# Designing an antibody Fv against an ArsR family regulator

The target, an ArsR family transcriptional regulator from Mycobacteriales: MSGREELLDLADRWAGLFKLLGDPTRLRLLAVMHHRAPGTATVTDLAEATGVRVATASAALRAMEAAGVVSGERVGREVRYTLDNSRIHDVLHHVGFSHDSYSHESLD

The starting Fv: VH: QVQLQQSGPRLVRPSQTLSLTCAISGDSIKNEFTFWSWIRQSPSRGLEWLGRTYPKPPNFNKYAVSVESRITVNPDTSRNQFTLQLNSVTPEDTALYYCARGPDIRYYYDVLKYWGQGTLVTVSS VL: QSALTQPASVSGSPGQSITISCTGTSSDVGWFYYVHWYQQHPDKAPKVLLYEDSKRPSGVSSRFSGSKSGNTASLTISGLQAEDQADYHCQSAARLYRAVFGGGTKLTVL

The predicted pose of the binder on its target:
């Protein structure tokens, strides 16, 4: 693959990711999940935190689960959702959803 | 610096419970940003993730499908350690067992950087 | 739950380049997900070699490089040296909380 073809392919891949994140409901849900401890947020919690109806939050979460972005886990009679994708996590962190000054653990 | 020290028996009879302990130094088991995992390694299956614990309620524990009916991973916050219990073992559970720190939910990577020294467990009569 | 496919063994002579493949599906190795690589010498725990497809931690030689095309990630070792003789494992980062490993590759330096 030529360098130009690689560049265009990279743009297409990022466009797909930005289209996934460009939905206001999805991004709000991800932001809330990013700030909470994993496995703590129910669909109702997420709907309340983002100001959308439970049905709207539920549909967005299922779509994101099918896309490999979040995972749902049943705990008793509840389903709890967690951000479960490294690339999405990287993007959220990079654009400022990590505001604390705690030490960054590095592989270097 | 984070170090993980394993302990536990090296020989277990079939049908019994395998129990291993991983003691943590240089970090806390209560670190709200990380999981604590068990992995095993055998010649036939290579590295195999078994499960993890996250020691905040509801203890967001997850186990590999292949062992989920027999496995428990528990934090022990008073001793800064976590344990693996694998019930009803067979010779197919013979493997080198590792504990590891990770993944870390603060950072954009999920690589396992810190591993215990490994414990070779043989399941045999 | 699917394991990633690696060759069981590869070999090369000092100074040569070798490549170890790690093949999965669009649900674990494709562009949307990261692959990590570990090096494991005998009687030692795995050590991070590459992360996020191709990034090297400090202290890892530039002789180690990673790439990914389609559903196959590749680890390339150039200028092969005797100390590179080890087992090499790939890991999918498709799920942050459930590591999926390849079967491992034993590299023999001839």
């Amino acid at each position: 693959m030529s360098g130009r073809e690689e560049l265009l392919d990279l743009a297409d891949r990022w466009a797909g990711l930005f289209k996934l994140l460009g939905d206001p409901t999805r991004l709000r849900l991800l932001a809330v999940m990013h700030h909470r401890a994993p496995g703590t947020a129910t669909v109702t919690d997420l709907a309340e935190a983002t100001g959308v109806r439970v049905a709207t939050a539920s549909a967005a979460l299922r779509a994101m689960e099918a896309a490999g972005v979040v995972s749902g886990e049943r705990v008793g009679r509840e389903v709890r959702y967690t951000l479960d994708n490294s690339r999405i996590h990287d993007v959220l962190h990079h654009v400022g959803f990590s505001h604390d000054s705690y030490s960054h653990e590095s592989l270097d | 610096q984070v170090q993980l020290q394993q302990s536990g028996p090296r020989l277990v009879r079939p049908s019994q419970t395998l129990s291993l302990t991983c003691a943590i130094s240089g970090d806390s088991i209560k670190n709200e940003f990380t999981f604590w995992s068990w992995i095993r390694q055998s010649p036939s299956r290579g590295l195999e993730w078994l499960g993890r614990t996250y020691p905040k309620p509801p203890n967001f524990n997850k186990y590999a499908v292949s062992v989920e009916s027999r496995i428990t991973v528990n934090p022990d916050t008073s001793r800064n350690q976590f344990t693996l219990q694998l019930n009803s073992v067979t010779p197919e559970d013979t493997a080198l067992y590792y504990c590891a720190r990770g993944p870390d939910i603060r950072y954009y990577y999920d690589v396992l950087k810190y591993w215990g020294q490994g414990t070779l467990v043989t399941v045999s009569s | 739950q699917s394991a990633l496919t690696q060759p069981a063994s590869v070999s090369g002579s000092p100074g040569q380049s070798i490549t170890i493949s790690c093949t999965g599906t669009s649900s674990d190795v494709g562009w949307f997900y990261y692959v990590h690589w570990y090096q494991q010498h005998p009687d030692k725990a795995p050590k991070v070699l590459l992360y996020e497809d191709s990034k090297r931690p400090s202290g890892v030689s530039s002789r180690f490089s990673g790439s990914k095309s389609g559903n196959t990630a590749s680890l390339t070792i150039s200028g092969l040296q005797a100390e590179d003789q080890a087992d090499y494992h790939c890991q999918s980062a498709a799920r942050l909380y459930r590591a999926v490993f390849g079967g491992g590759t034993k590299l023999t330096v001839l």

Numbering is sequential along each chain. Antibody residues are marked heavy or light; all others belong to the target.

At the start, heavy F35, Y54 and F60 gather around target P38. Light W31 lies against the helix bearing R13, W14 and L17, while light Y34 and R95 meet the stretch from D84 to D90. Both chains touch L107, near the target's C-terminus. All structures and outcomes here come from computation, not from experiment.

## Mutant 1

What happens with heavy I105Y and light Y97G?

Result: The mutant ranks better. In CDR-H3, the tyrosine rests on P38 as the isoleucine does, although the backbone hydrogen bond to H89 goes. Glycine at light 97 gives up contact with T82, L83 and D84, and light D53 gains a salt bridge to R87. These contacts do not clearly explain the improvement. This mutant becomes the parent sequence, on which further mutations are made.

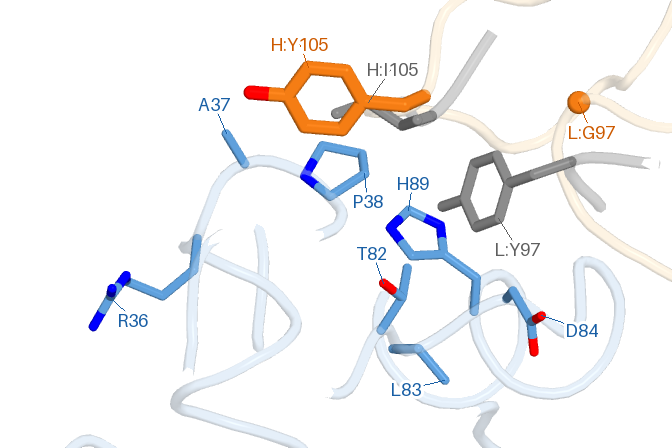
Heavy I105Y and light Y97G near P38, T82 and D84, with old side chains gray, new ones orange and target residues blue. The close-ups each come from a single predicted structure, whose polar contacts are dashed; the description keeps to bonds found in a majority of the models.

## Mutant 2

How does heavy Y105L fare alongside light S58Y, R95Y and L96N?

Result: It is predicted to bind worse, so the parent sequence stays. Tyrosine at light 95 loses the salt bridge to D84, and asparagine at light 96 only grazes the target where leucine sits against P38 and D84. Heavy 105 moves from P38 to D84, and light 58 loses its hydrogen bond to D108. The missing charge pair is one plausible cause.

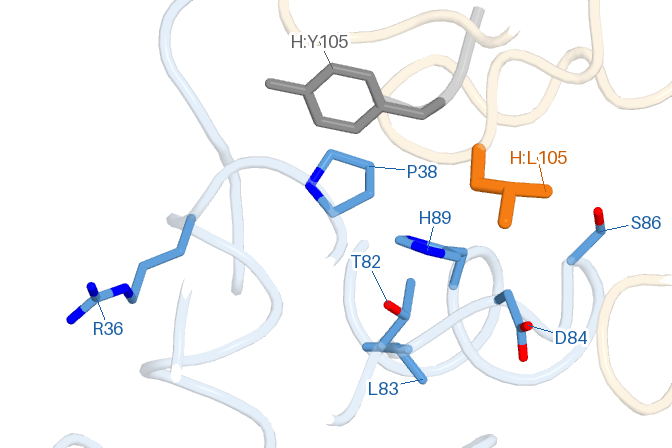
Heavy Y105L with target P38, D84 and H89.

## Mutant 3

What follows from heavy Y105I, Y108R and Y109F with light Y51K?

Result: The design ranks far lower and is dropped. Heavy F109 reaches H89 and heavy I105 still meets P38, but the pose shifts. Light 51 and heavy K113 both leave L107, and heavy Y54 leaves P38. Poorer packing at these nonpolar spots may account for the fall.

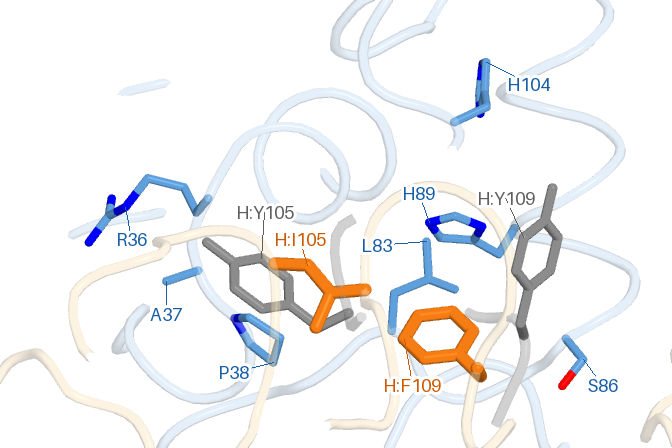
Heavy Y109F and Y105I with target P38, H89 and H104.

## Mutant 4

What do light Y34L and L96F do together?

Result: This mutant is expected to be a much weaker binder than the parent sequence. Phenylalanine at light 96 keeps the contacts with P38 and D84. Leucine at light 34, in CDR-L1, retains S86 but loses the packing against R87 and the hydrogen bond to D90, making it the likelier culprit. The bridge from light D53 to R87 also disappears.

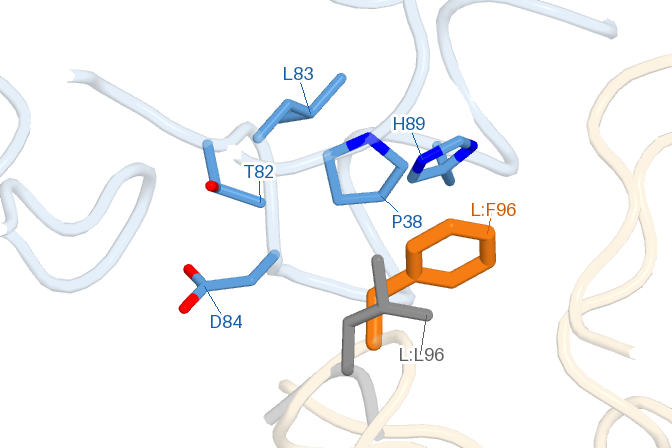
Light L96F with target P38, T82 and D84.

## Mutant 5

What if light Y34F is paired with light E52L?

Result: The pair ranks worse and is not kept. Phenylalanine still covers S86 and R87 but has no hydroxyl to offer D90, and light D53 again parts from R87. Leucine at light 52 removes a negative charge beside D90, which should be welcome, so the lost polar contacts may outweigh that relief.

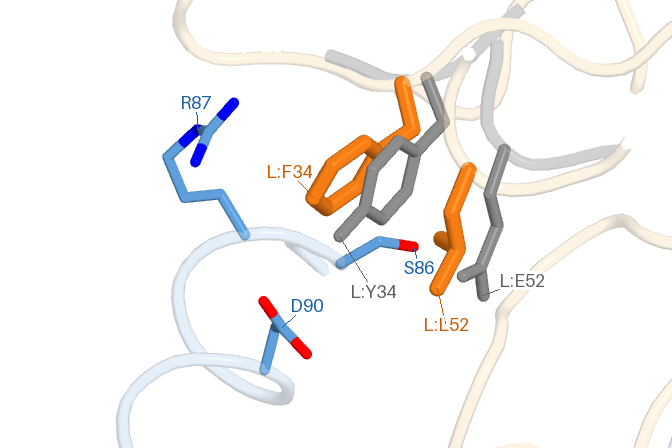
Light Y34F and E52L with target S86, R87 and D90.

## Mutant 6

Where do light Y33V and Y51K leave the design?

Result: It ranks lower than the parent sequence. Lysine at framework position light 51 trades packing against L107 for a salt bridge to D108, and valine at light 33 loses faint contacts with G68 and N85. Light F32 also leaves I88. Water competes for exposed charges, so the new bridge may be a poor substitute for covering a leucine.

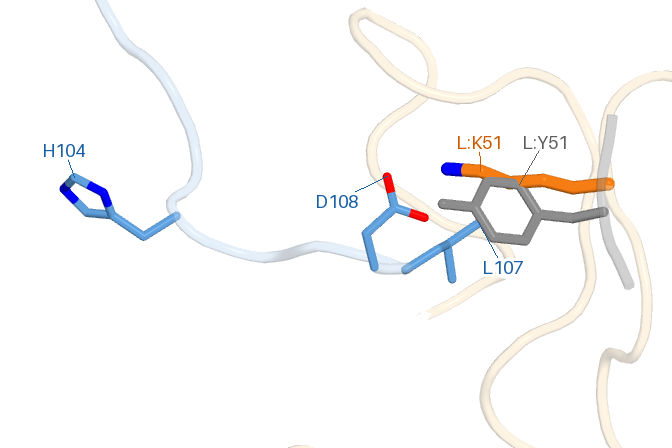
Light Y51K with target H104, L107 and D108.

## Mutant 7

What is the effect of light Y34K with light S58Y?

Result: The mutant is predicted to bind far worse and is set aside. The lysine pairs with D90, but it puts a positive charge beside R87 in place of the ring's packing, and light D53 loses its bridge to that arginine. Light Y58 stays against D108. A charge that suits one target residue appears to conflict with its neighbor.

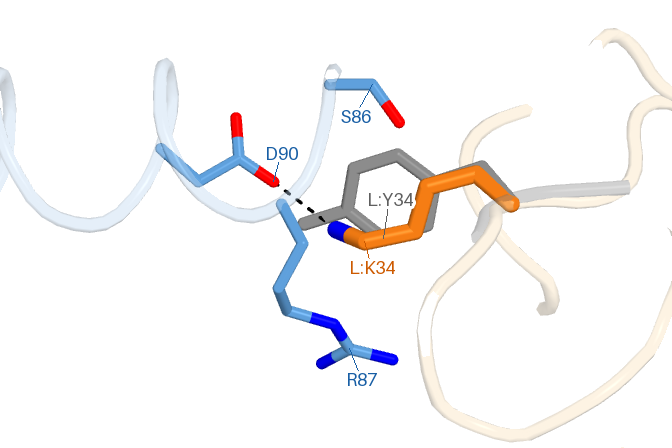
Light Y34K with target S86, R87 and D90.

## Mutant 8

How do heavy K113R and light W31H compare with the parent sequence?

Result: They rank far worse, and neither is kept. The arginine holds on to L107 but loses a hydrogen bond to the S106 backbone. As the pose shifts, histidine at light 31 settles on A67 and G68, away from the tryptophan's place on R13, W14 and L17. The smaller, more polar ring probably covers that helix less well.

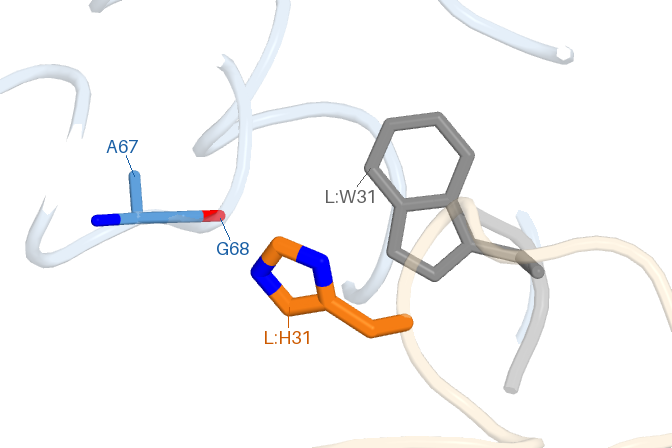
Light W31H with target A67 and G68, the old binder laid onto the new pose.

## Mutant 9

What comes of heavy D104F and light F32M?

Result: The mutant is expected to be a stronger binder and becomes the parent sequence. Heavy 104 makes no lasting contact in either form. Methionine at light 32 keeps I88 while releasing L17, G68, V69 and N85. Meanwhile, light R95 gains hydrogen bonds to the G68 and V70 backbone and lies against D84. A slimmer side chain at light 32 may leave room for that arginine.

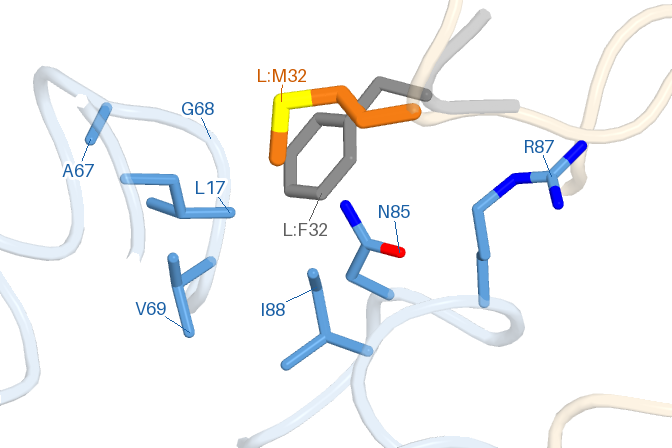
Light F32M with target L17, G68, N85 and I88.

## Mutant 10

How does the design respond to heavy Y107G and K113R?

Result: It ranks about the same, so the parent sequence stands. Heavy Y107 only brushes H99 here, leaving little contact to lose. Arginine at heavy 113 keeps L107 and moves its hydrogen bond from the backbone of D108 to that of S106. Its tolerance here suggests, without proving, that light W31H is the costly mutation in mutant 8.

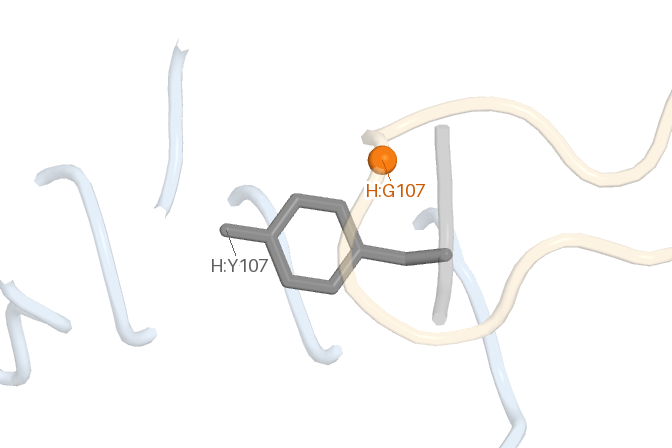
Heavy Y107G, the old binder laid onto the new pose, with no target residue close enough to draw.

## Mutant 11

What about heavy F33Y with light M32W, Y34K and L96K?

Result: The combination ranks far lower and is discarded. No reliable pose emerges, so its contacts cannot be read. In the parent sequence, these positions touch Y102, I88, S71, T82 and the patch around R87. Lysine at light 34 is again a suspect, but its share is unknown.

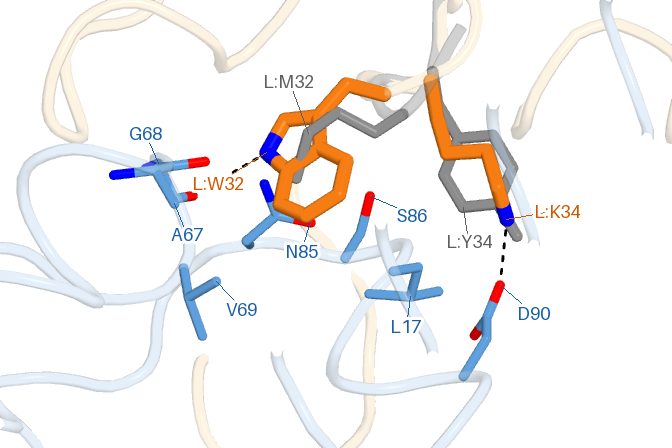
Light M32W and Y34K with target L17, N85, S86 and D90.

## Mutant 12

What happens when heavy Y105I and Y108S join light M32Y and R95S?

Result: The design is predicted to bind much worse, leaving the parent sequence in place. Its placement on the target is too uncertain to interpret. Serine is short and neutral, so it is unlikely to replace light R95's bonds to G68, V70, S71 and D84, though the other mutations may contribute.

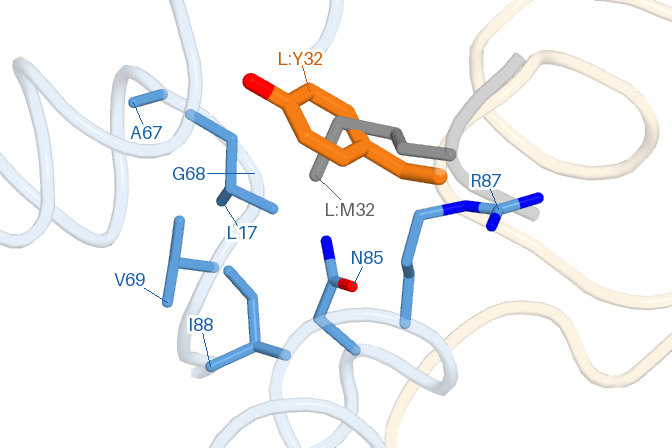
Light M32Y with target L17, N85 and I88.

## Mutant 13

How do heavy R101Y and light A94G turn out?

Result: The mutant ranks far worse and is not carried forward. Heavy 101 has no stable contact before or after, and light A94 only skims D84. Yet the pose shifts: heavy Y105 and light L96 leave T82, and light R95 loses its bond to G68. The effect may be indirect, through the shape of the CDR3 loops.

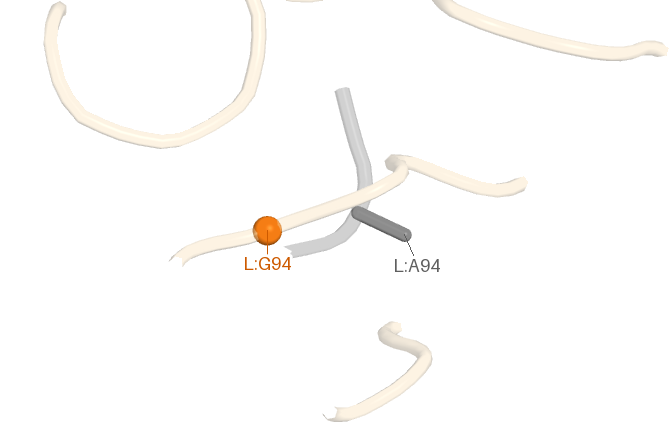
Light A94G, with no target residue close enough to draw.

## Mutant 14

What do heavy F33N, F104D and R106Y bring with light M32L?

Result: This mutant ranks higher and becomes the parent sequence. Where heavy R106 makes only glancing contacts, tyrosine lies against H99 and Y102 and adds a backbone hydrogen bond to H99. Heavy 33 lets go of Y102, heavy 104 still makes no firm contact, and light L32 keeps I88. Heavy Y114 gains a hydrogen bond to E105. A better hold on the C-terminal loop is a plausible reason, although no mutation is tested alone.

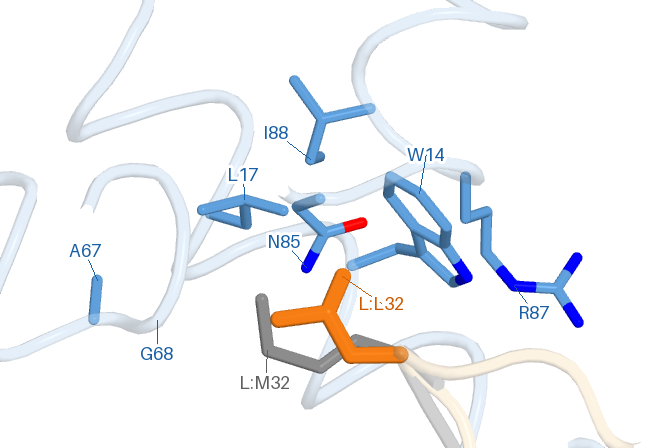
Light M32L with target W14, L17 and I88.

## The resulting design

Mutant 14 is the best overall and ranks far better than the start. It carries heavy F33N, I105Y and R106Y and light F32L and Y97G, with heavy 104 back at aspartate.

Its sequence: VH: QVQLQQSGPRLVRPSQTLSLTCAISGDSIKNENTFWSWIRQSPSRGLEWLGRTYPKPPNFNKYAVSVESRITVNPDTSRNQFTLQLNSVTPEDTALYYCARGPDYYYYYDVLKYWGQGTLVTVSS VL: QSALTQPASVSGSPGQSITISCTGTSSDVGWLYYVHWYQQHPDKAPKVLLYEDSKRPSGVSSRFSGSKSGNTASLTISGLQAEDQADYHCQSAARLGRAVFGGGTKLTVL

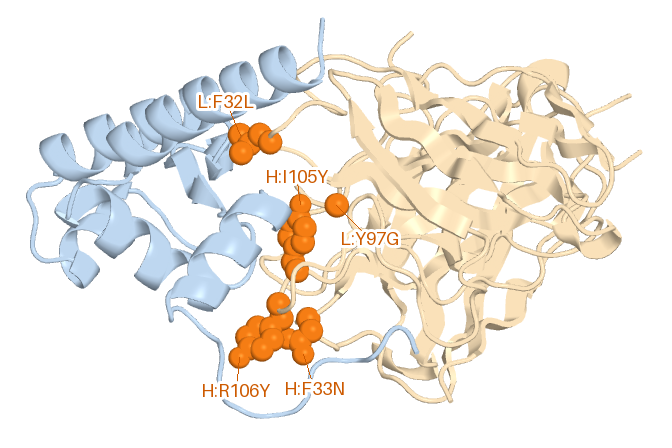
The final complex, target pale blue and binder pale orange, with side chains that differ from the start as orange spheres.

## What this target wants from a binder

Because the mutations come in groups, preferences at single positions are inferences. On the light chain, the predictions favor tryptophan at 31 against the R13 to L17 helix, a nonaromatic hydrophobic residue at 32 against I88, and tyrosine at 34 to cover S86 and R87 while bonding to D90. They also favor aspartate at light 53 opposite R87 and arginine at light 95 opposite D84.

On the heavy chain, they favor aromatic rings at 35, 54, 60 and 105 around P38. Tyrosines at heavy 106, 107, 109 and 114 line the H99 to E105 loop in the final model, and heavy Y108 covers L83, D84, S86 and H89. L107 sits among heavy V111 and K113 and light Y51 and P57.

The predictions disfavor lysine at light 34 or 51, even when it forms a salt bridge, as well as histidine at light 31 and loss of the charge at light 95. They also suggest caution at heavy 101 and light 94, where mutations with little direct contact accompany a shifted pose.